# A helical minibinder for holo-[acyl-carrier-protein] synthase

A tyrosine stands beside an acidic turn on this target, holo-[acyl-carrier-protein] synthase from a Syntrophomonadaceae bacterium. The neighboring strands offer a largely hydrophobic face, across which the 64-residue binder lays two helices.

Target: MIGIDLIEIERLKAAMLRTGRFKTRVFTPDEISYCESKANPYQSFAARFAAREAFRKLHPSFTAGIQYHEVEVAVGPEGRPFFKLHGEALVRVEKLNIGHIDLSLSHAGDYAMAAAVAVVEYKGG

Starting binder: EKKEKKEELEKELRKGFKELYDLVYKKFKKKGKKRDKKELKKIIKKIQKMFEDMLKRIEKLFKQ

Computed backbone of the complex, before any changes:
Amino acid sequence: MIGIDLIEIERLKAAMLRTGRFKTRVFTPDEISYCESKANPYQSFAARFAAREAFRKLHPSFTAGIQYHEVEVAVGPEGRPFFKLHGEALVRVEKLNIGHIDLSLSHAGDYAMAAAVAVVEYKGG
Amino acid sequence: EKKEKKEELEKELRKGFKELYDLVYKKFKKKGKKRDKKELKKIIKKIQKMFEDMLKRIEKLFKQ
Repeated sequence: MIGIDLIEIERLKAAMLRTGRFKTRVFTPDEISYCESKANPYQSFAARFAAREAFRKLHPSFTAGIQYHEVEVAVGPEGRPFFKLHGEALVRVEKLNIGHIDLSLSHAGDYAMAAAVAVVEYKGG
Repeated sequence: EKKEKKEELEKELRKGFKELYDLVYKKFKKKGKKRDKKELKKIIKKIQKMFEDMLKRIEKLFKQ
């Protein structure tokens, strides 16, 4: 299962500046704190939005009924991003027997991008 | 069976990244030409790195 998304950083920035509720509706407090600590916060926000779109593309059952904050992007000890799932997102991942989701984020120029790979656990016969 | 699952996943990954490359090239073709060559190269290089890193992690996952 693969999901990939590309987003223009300036379009996300414009949406965030247009209404303050966008930031708090989409991103968790931990994500906001992390992104705002960076020299260029909007690159980090855009990458995390792209990650949410990439997650939704992993499987048809992820396209609706999952809130933005349920698909949190956290950072591991060496700075590697991973999904920290909550609520319905977590329930659906478990129902599909997805044992691992690999996440990669990047930004360059005007764009941020995310790729997600879900690995279903084989239930051996 | 594990090997077949790995190969199918790698095939899906390659297909997904090919679509991403195509999308990036299309956007740059529409935007015109000049400022874009350096930016295009940067973006392509980053996408290639993402693909290579993810492919490596898939390999590692299936090696146990």

All structures and binding effects here are computed predictions, not experimental measurements. Each variant is compared with the parent, the best design so far. Edits are always to the binder, and three-letter names denote target residues unless marked otherwise.

## The central strands and their edges

Is a variant with leucine 9 to tyrosine, leucine 13 to phenylalanine, methionine 50 to leucine and methionine 54 to arginine a stronger binder? The leucines touch Val117 and Ile2; the methionines span Ser104, Met113 and Ala115.

Result: No, it is predicted to be far weaker. No reliable pose emerges, possibly because arginine brings charge into a tightly packed spot.

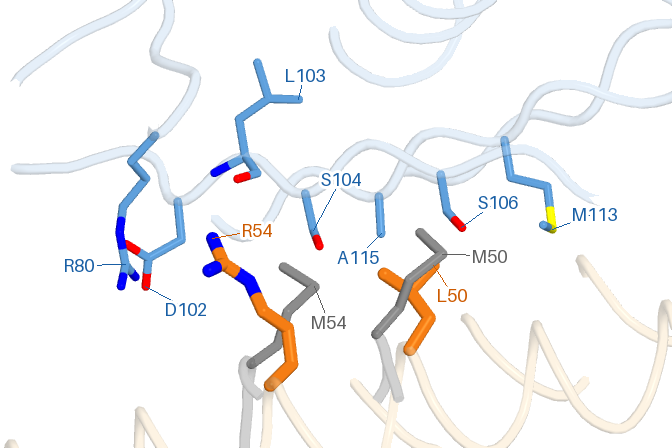
Methionine 54 to arginine and methionine 50 to leucine near Ser104 and Met113, with old side chains gray, new ones orange and target residues blue. Throughout, dashed lines are the polar contacts of just the one model drawn; the text counts only contacts that most of the models share.

What is the effect of lysine 11 to glutamine, phenylalanine 28 to methionine, isoleucine 43 to leucine and arginine 57 to alanine? Position 11 has no steady contact, 28 and 43 touch Tyr111, and 57 pairs with Asp102.

Result: Strongly negative, the model predicts. Placement becomes uncertain; the missing salt bridge is one suspect.

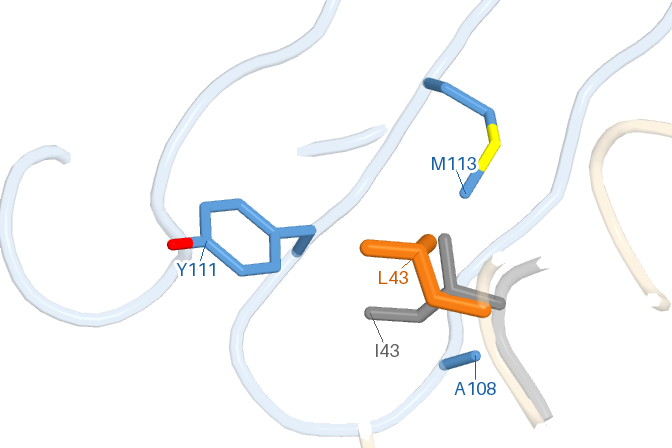
Isoleucine 43 to leucine beside Ala108, Tyr111 and Met113.

Good or bad for binding: lysine 30 to glutamate, glutamate 39 to leucine, isoleucine 43 to leucine and methionine 54 to leucine? Position 30 is free, 39 grazes Gly109, 43 meets Ala108 and Tyr111, and 54 covers Ala115 through Val117.

Result: Very bad, as modelled. There is no dependable pose, and the contacts do not explain why.

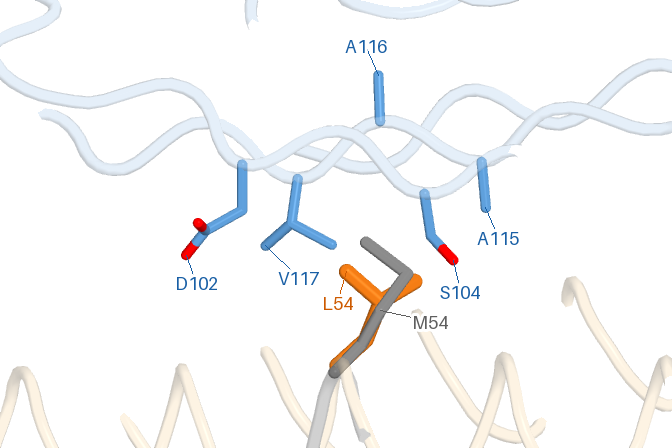
Methionine 54 to leucine near Asp102, Ser104 and Val117.

Do lysine 5 to glutamine, phenylalanine 28 to methionine, glutamate 39 to leucine and leucine 61 to tyrosine strengthen binding? Position 5 is free, 28 touches Tyr111, 39 grazes Gly109 and Asp110, and 61 rests on Val119.

Result: Yes, predicted binding improves, and this becomes the parent. Glutamine hydrogen-bonds to the Val120 backbone, leucine settles on Gly109, and tyrosine adds His100, though methionine only brushes Tyr111. Wider coverage and less negative charge near Asp110 may both help.

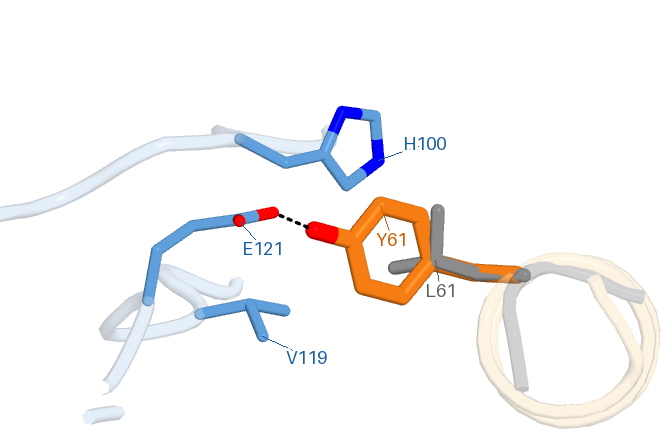
Leucine 61 to tyrosine beside His100, Val119 and Glu121.

What follows from glutamate 12 to serine, lysine 31 to asparagine, arginine 57 to glutamine and tyrosine 61 to serine? Position 12 skims Met1, 31 and 57 pair with Asp110 and Asp102, and 61 covers His100 and Val119.

Result: A strongly negative predicted effect. The model cannot place the binder, plausibly because salt bridges and aromatic packing disappear together.

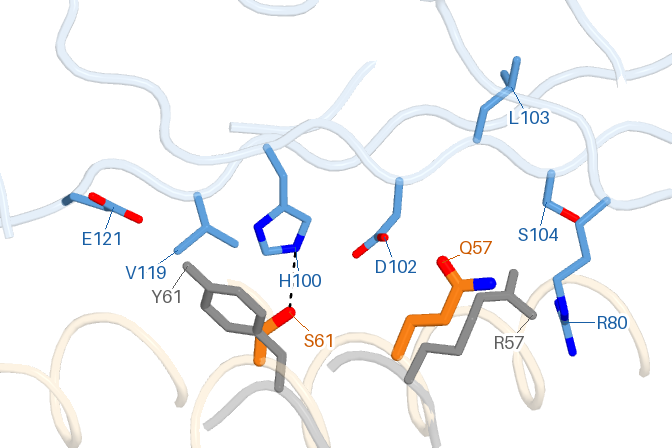
Arginine 57 to glutamine and tyrosine 61 to serine near Asp102, His100 and Val119.

## Around the Tyr111 turn

Good or bad: glutamate 12 to phenylalanine, phenylalanine 17 to glycine, leucine 39 to tyrosine and isoleucine 43 to valine? Position 12 skims Ile2, 17 covers Ile4 and Ala115, and 39 and 43 flank the turn.

Result: Bad for predicted binding. The new rings reach Ile2 and the Asp110 backbone, but glycine touches nothing steadily and valine loses Tyr111. Lost hydrophobic packing probably outweighs the gains.

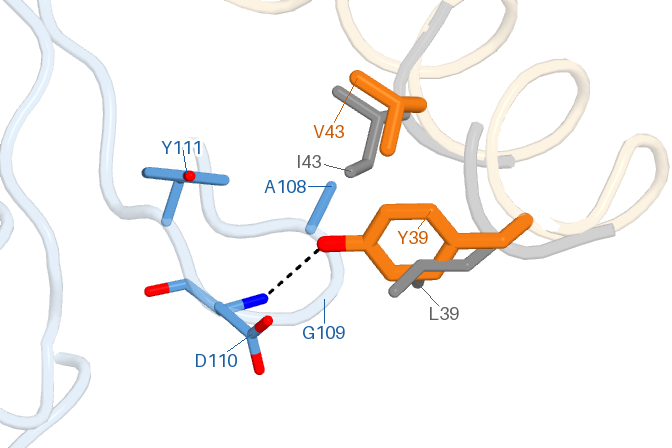
Leucine 39 to tyrosine and isoleucine 43 to valine beside Ala108 through Tyr111.

Is the lysine 33 to glutamine variant a stronger binder? This loop lysine has no steady target contact.

Result: Yes, it is predicted to be stronger and becomes the parent. Glutamine hydrogen-bonds to Tyr111, and binder methionine 28 now packs there too. This lone edit earns the credit, probably because its amide suits the tyrosine, although other contacts also shift.

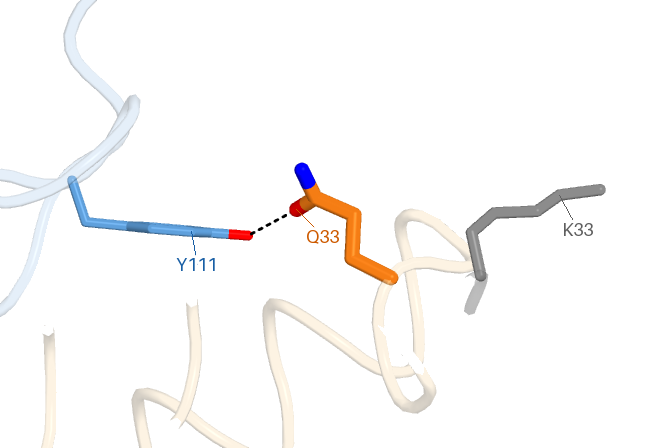
Lysine 33 to glutamine beside Tyr111, with the old binder laid onto the new pose.

What is the effect of glutamate 12 to isoleucine, leucine 20 to alanine, methionine 28 to phenylalanine and leucine 39 to methionine? Position 12 hydrogen-bonds to the Met1 backbone, 20 touches Ile4 and Met113, 28 meets Tyr111, and 39 grazes the turn.

Result: Strongly negative in the prediction. The new residues at 12, 28 and 39 pack on Ile2, Tyr111 and Gly109, but the hydrogen bond goes and alanine misses Met113, perhaps leaving a cavity.

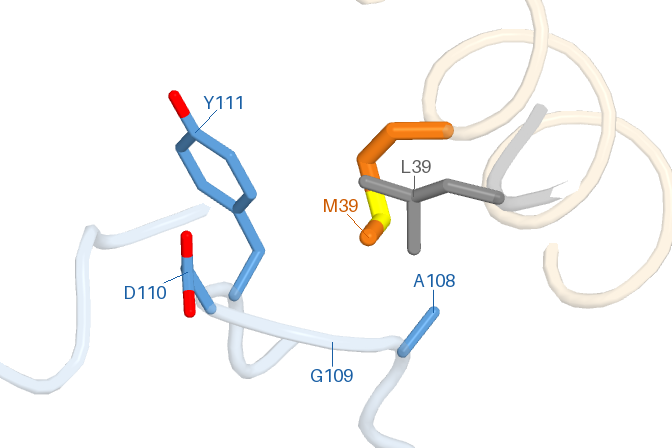
Leucine 39 to methionine beside Gly109 and Asp110.

Good or bad: leucine 9 to phenylalanine, lysine 31 to asparagine, isoleucine 47 to alanine and tyrosine 61 to serine? Positions 9, 47 and 61 cover Val117, Met113 and Val119; 31 bridges Glu8 and Asp110.

Result: Very bad, by prediction. No convincing pose remains, likely reflecting reduced packing and lost charge pairing.

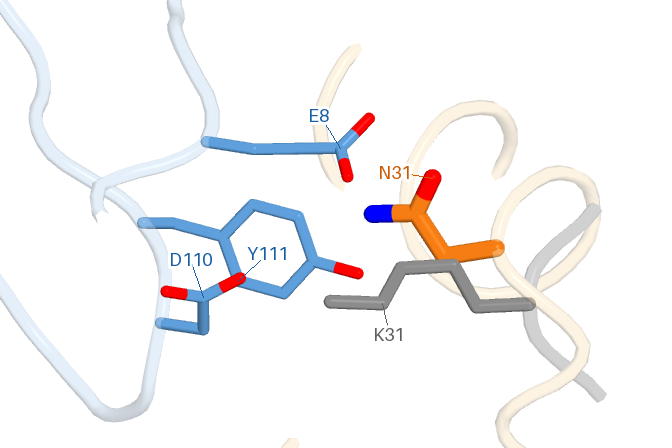
Lysine 31 to asparagine near Glu8 and Asp110, with the variant laid onto the parent's pose.

## The Asp102 side and the hydrophobic middle

Do glutamate 12 to tryptophan, leucine 20 to tryptophan, glutamine 33 to phenylalanine and arginine 57 to tyrosine strengthen binding? Positions 12, 33 and 57 make polar contacts with Met1, Tyr111 and Asp102; 20 lies on Ile4 and Met113.

Result: No, predicted binding is much weaker. The pose is unresolved; the rings may crowd the interface while displacing polar partners.

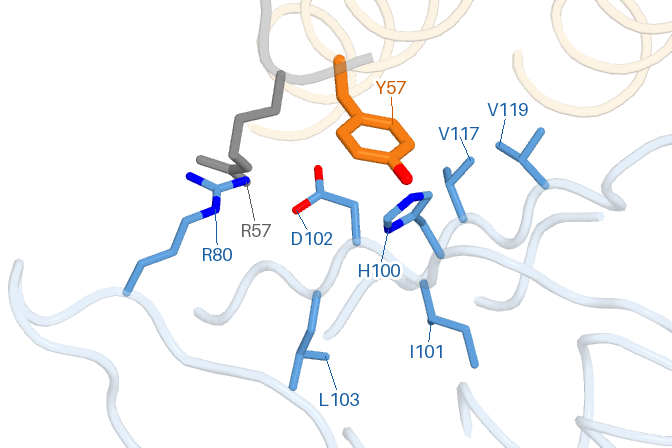
Arginine 57 to tyrosine near Arg80 and Asp102.

What follows from glutamate 1 to serine, leucine 23 to methionine, lysine 31 to arginine and methionine 54 to leucine? Position 1 is free, 23 touches Leu6, 31 bridges Glu8 and Asp110, and 54 spans Asp102, Ser104 and Ala115 through Val117.

Result: A positive predicted effect, giving a new parent. Arginine keeps both salt bridges and packs on Asp110, and binder aspartate 53 pairs with Arg80; either could help. Methionine retains Leu6, and leucine keeps all but Ala116, so leucine 54, seen earlier in a much weaker variant, can fit.

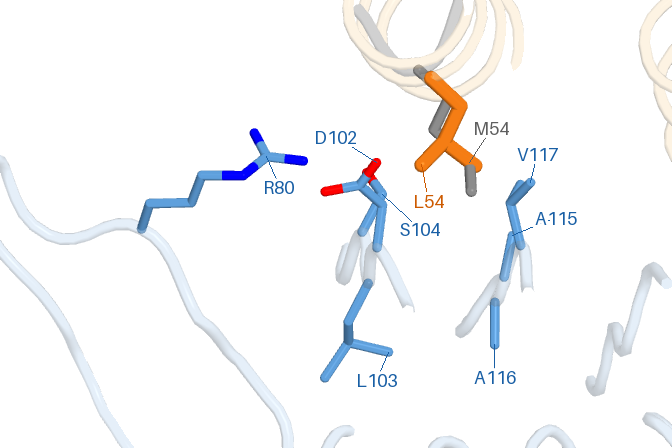
Methionine 54 to leucine near Asp102, Ala115 and Val117.

Good or bad: arginine 31 to methionine, lysine 42 to leucine, isoleucine 47 to tryptophan and leucine 54 to isoleucine? Position 31 holds Glu8 and Asp110, while 42, 47 and 54 rest on Ala108, Met113 and the central strands.

Result: Very bad, the model indicates. Leucine keeps Ala108, but the salt bridges vanish and isoleucine loses Asp102 and Ala115. Tryptophan takes Ile4 and Ala115, apparently displacing binder phenylalanine 17.

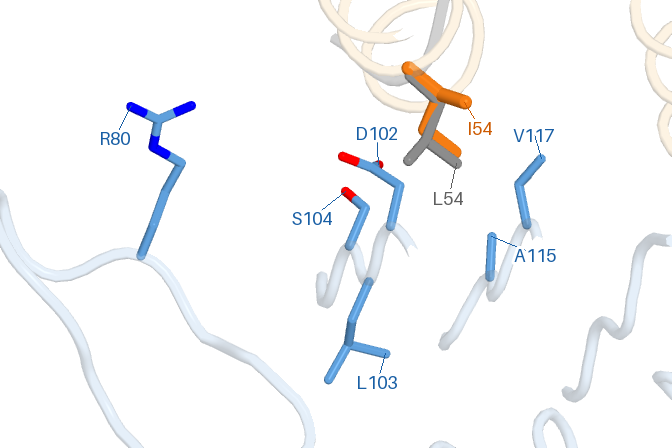
Leucine 54 to isoleucine near Ser104, Ala115 and Val117.

Is a variant with glycine 16 to tryptophan, isoleucine 43 to leucine, arginine 57 to tyrosine and phenylalanine 62 to isoleucine stronger? In order, these positions graze Ile4, touch Tyr111, pair with Asp102 and cover Val119.

Result: No, it is expected to bind far more weakly. No trustworthy pose appears; tryptophan may not fit where glycine sits, and the Asp102 pairing is removed.

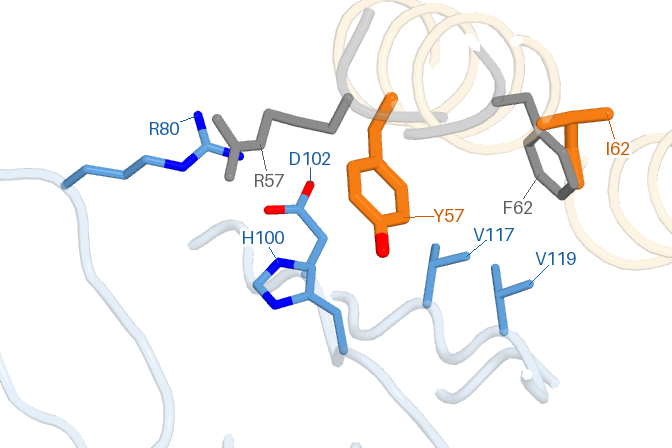
Arginine 57 to tyrosine and phenylalanine 62 to isoleucine near Asp102 and Val119.

## Glu8, Asp110 and Ala108

What is the effect of glutamate 12 to leucine, lysine 27 to tyrosine, arginine 31 to tyrosine and lysine 46 to asparagine? Position 12 bonds to Met1, 27 and 31 pair with Glu8, 31 also holds Asp110, and 46 skims Ser106.

Result: Strongly negative, as computed. Leucine only brushes Ile2. Both tyrosines reach Glu8 and asparagine bonds to Ser106 and the His107 backbone, but neutral contacts seem poor substitutes for salt bridges.

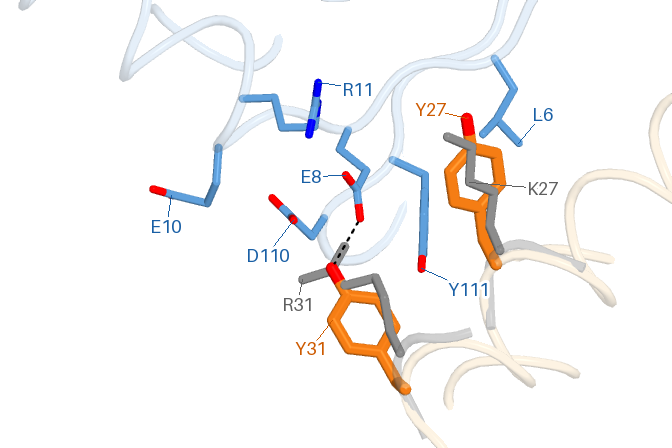
Lysine 27 to tyrosine and arginine 31 to tyrosine near Glu8, Asp110 and Tyr111.

Good or bad: glutamate 12 to glutamine, valine 24 to phenylalanine, leucine 39 to methionine and isoleucine 43 to glutamate? In order, these bond to Met1, touch Leu6, graze Gly109 and pack on Tyr111.

Result: Bad for modelled binding. Glutamate bonds to the Gly109 backbone, and phenylalanine shifts to Ala108 and Tyr111. The binder loses its bonds from 27 to Glu8 and 33 to Tyr111, suggesting a disturbed fit.

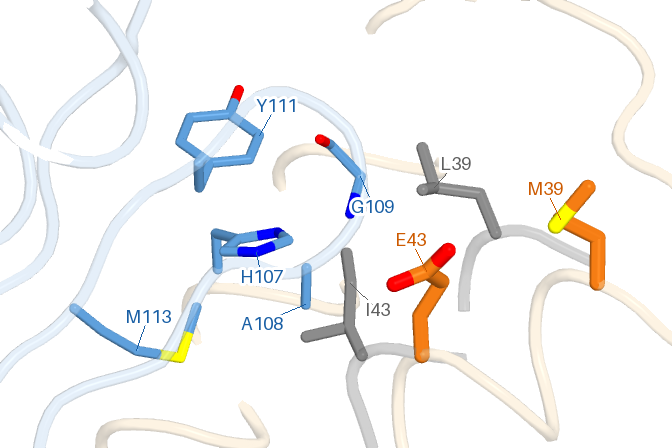
Isoleucine 43 to glutamate and leucine 39 to methionine near Ala108, Gly109 and Tyr111.

Do lysine 2 to arginine, lysine 34 to leucine, isoleucine 43 to leucine and isoleucine 58 to leucine strengthen binding? Positions 2 and 34 are free, 43 touches Tyr111, and 58 rests on Val117.

Result: Yes, predicted binding is stronger, and the edits are kept. Positions 2 and 34 stay free and 58 loosens, while leucine 43 spans Ala108, Tyr111 and Met113. That packing may help, but the same edit appears in three much weaker variants, so context likely matters.

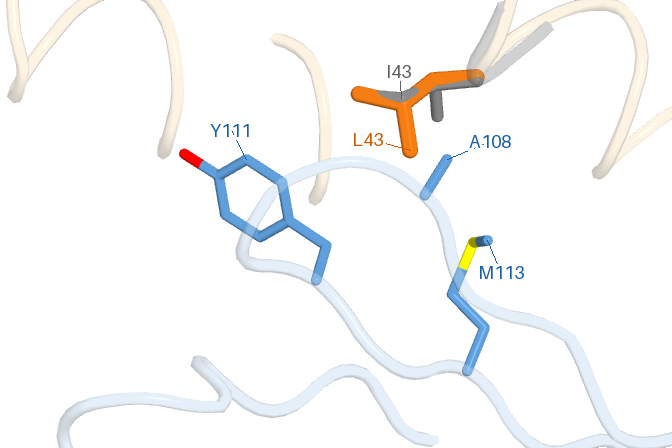
Isoleucine 43 to leucine against Ala108, Tyr111 and Met113.

## What the target wants

This last variant is the best overall, with a confidently modelled interface and far better predicted binding than the start.

Final binder: SRKEQKEELEKELRKGFKELYDMVYKKMKKRGQLRDKKLLKKLIKKIQKMFEDLLKRLEKYFKQ

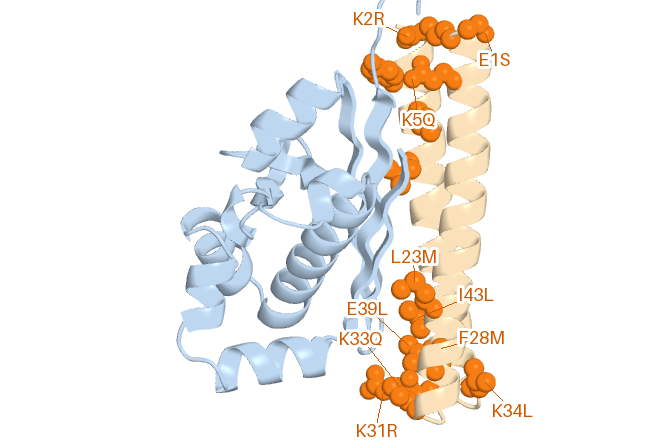
The final complex, with the target pale blue, the binder pale orange and side chains that differ from the start as orange spheres.

The predictions favor hydrophobic cover over the strands: binder phenylalanine 17 on Ile4 and Ala115, and medium-sized nonpolar side chains at 20, 43, 47, 50 and 54 over Met113 and its neighbors. At the edges, they favor positive charges at 27 and 31 facing Glu8 and Asp110, glutamine 33 bonding to Tyr111, arginine 57 near Asp102, glutamine 5 at the Val120 backbone, and tyrosine 61 over His100 and Val119.

They disfavor shrinking the central side chains, crowding them with tryptophan, placing charge at 43 or 54, and replacing the charged residues at 12, 31 or 57 with neutral ones. Only glutamine 33 is tested alone, so the other preferences are inferences from combined edits.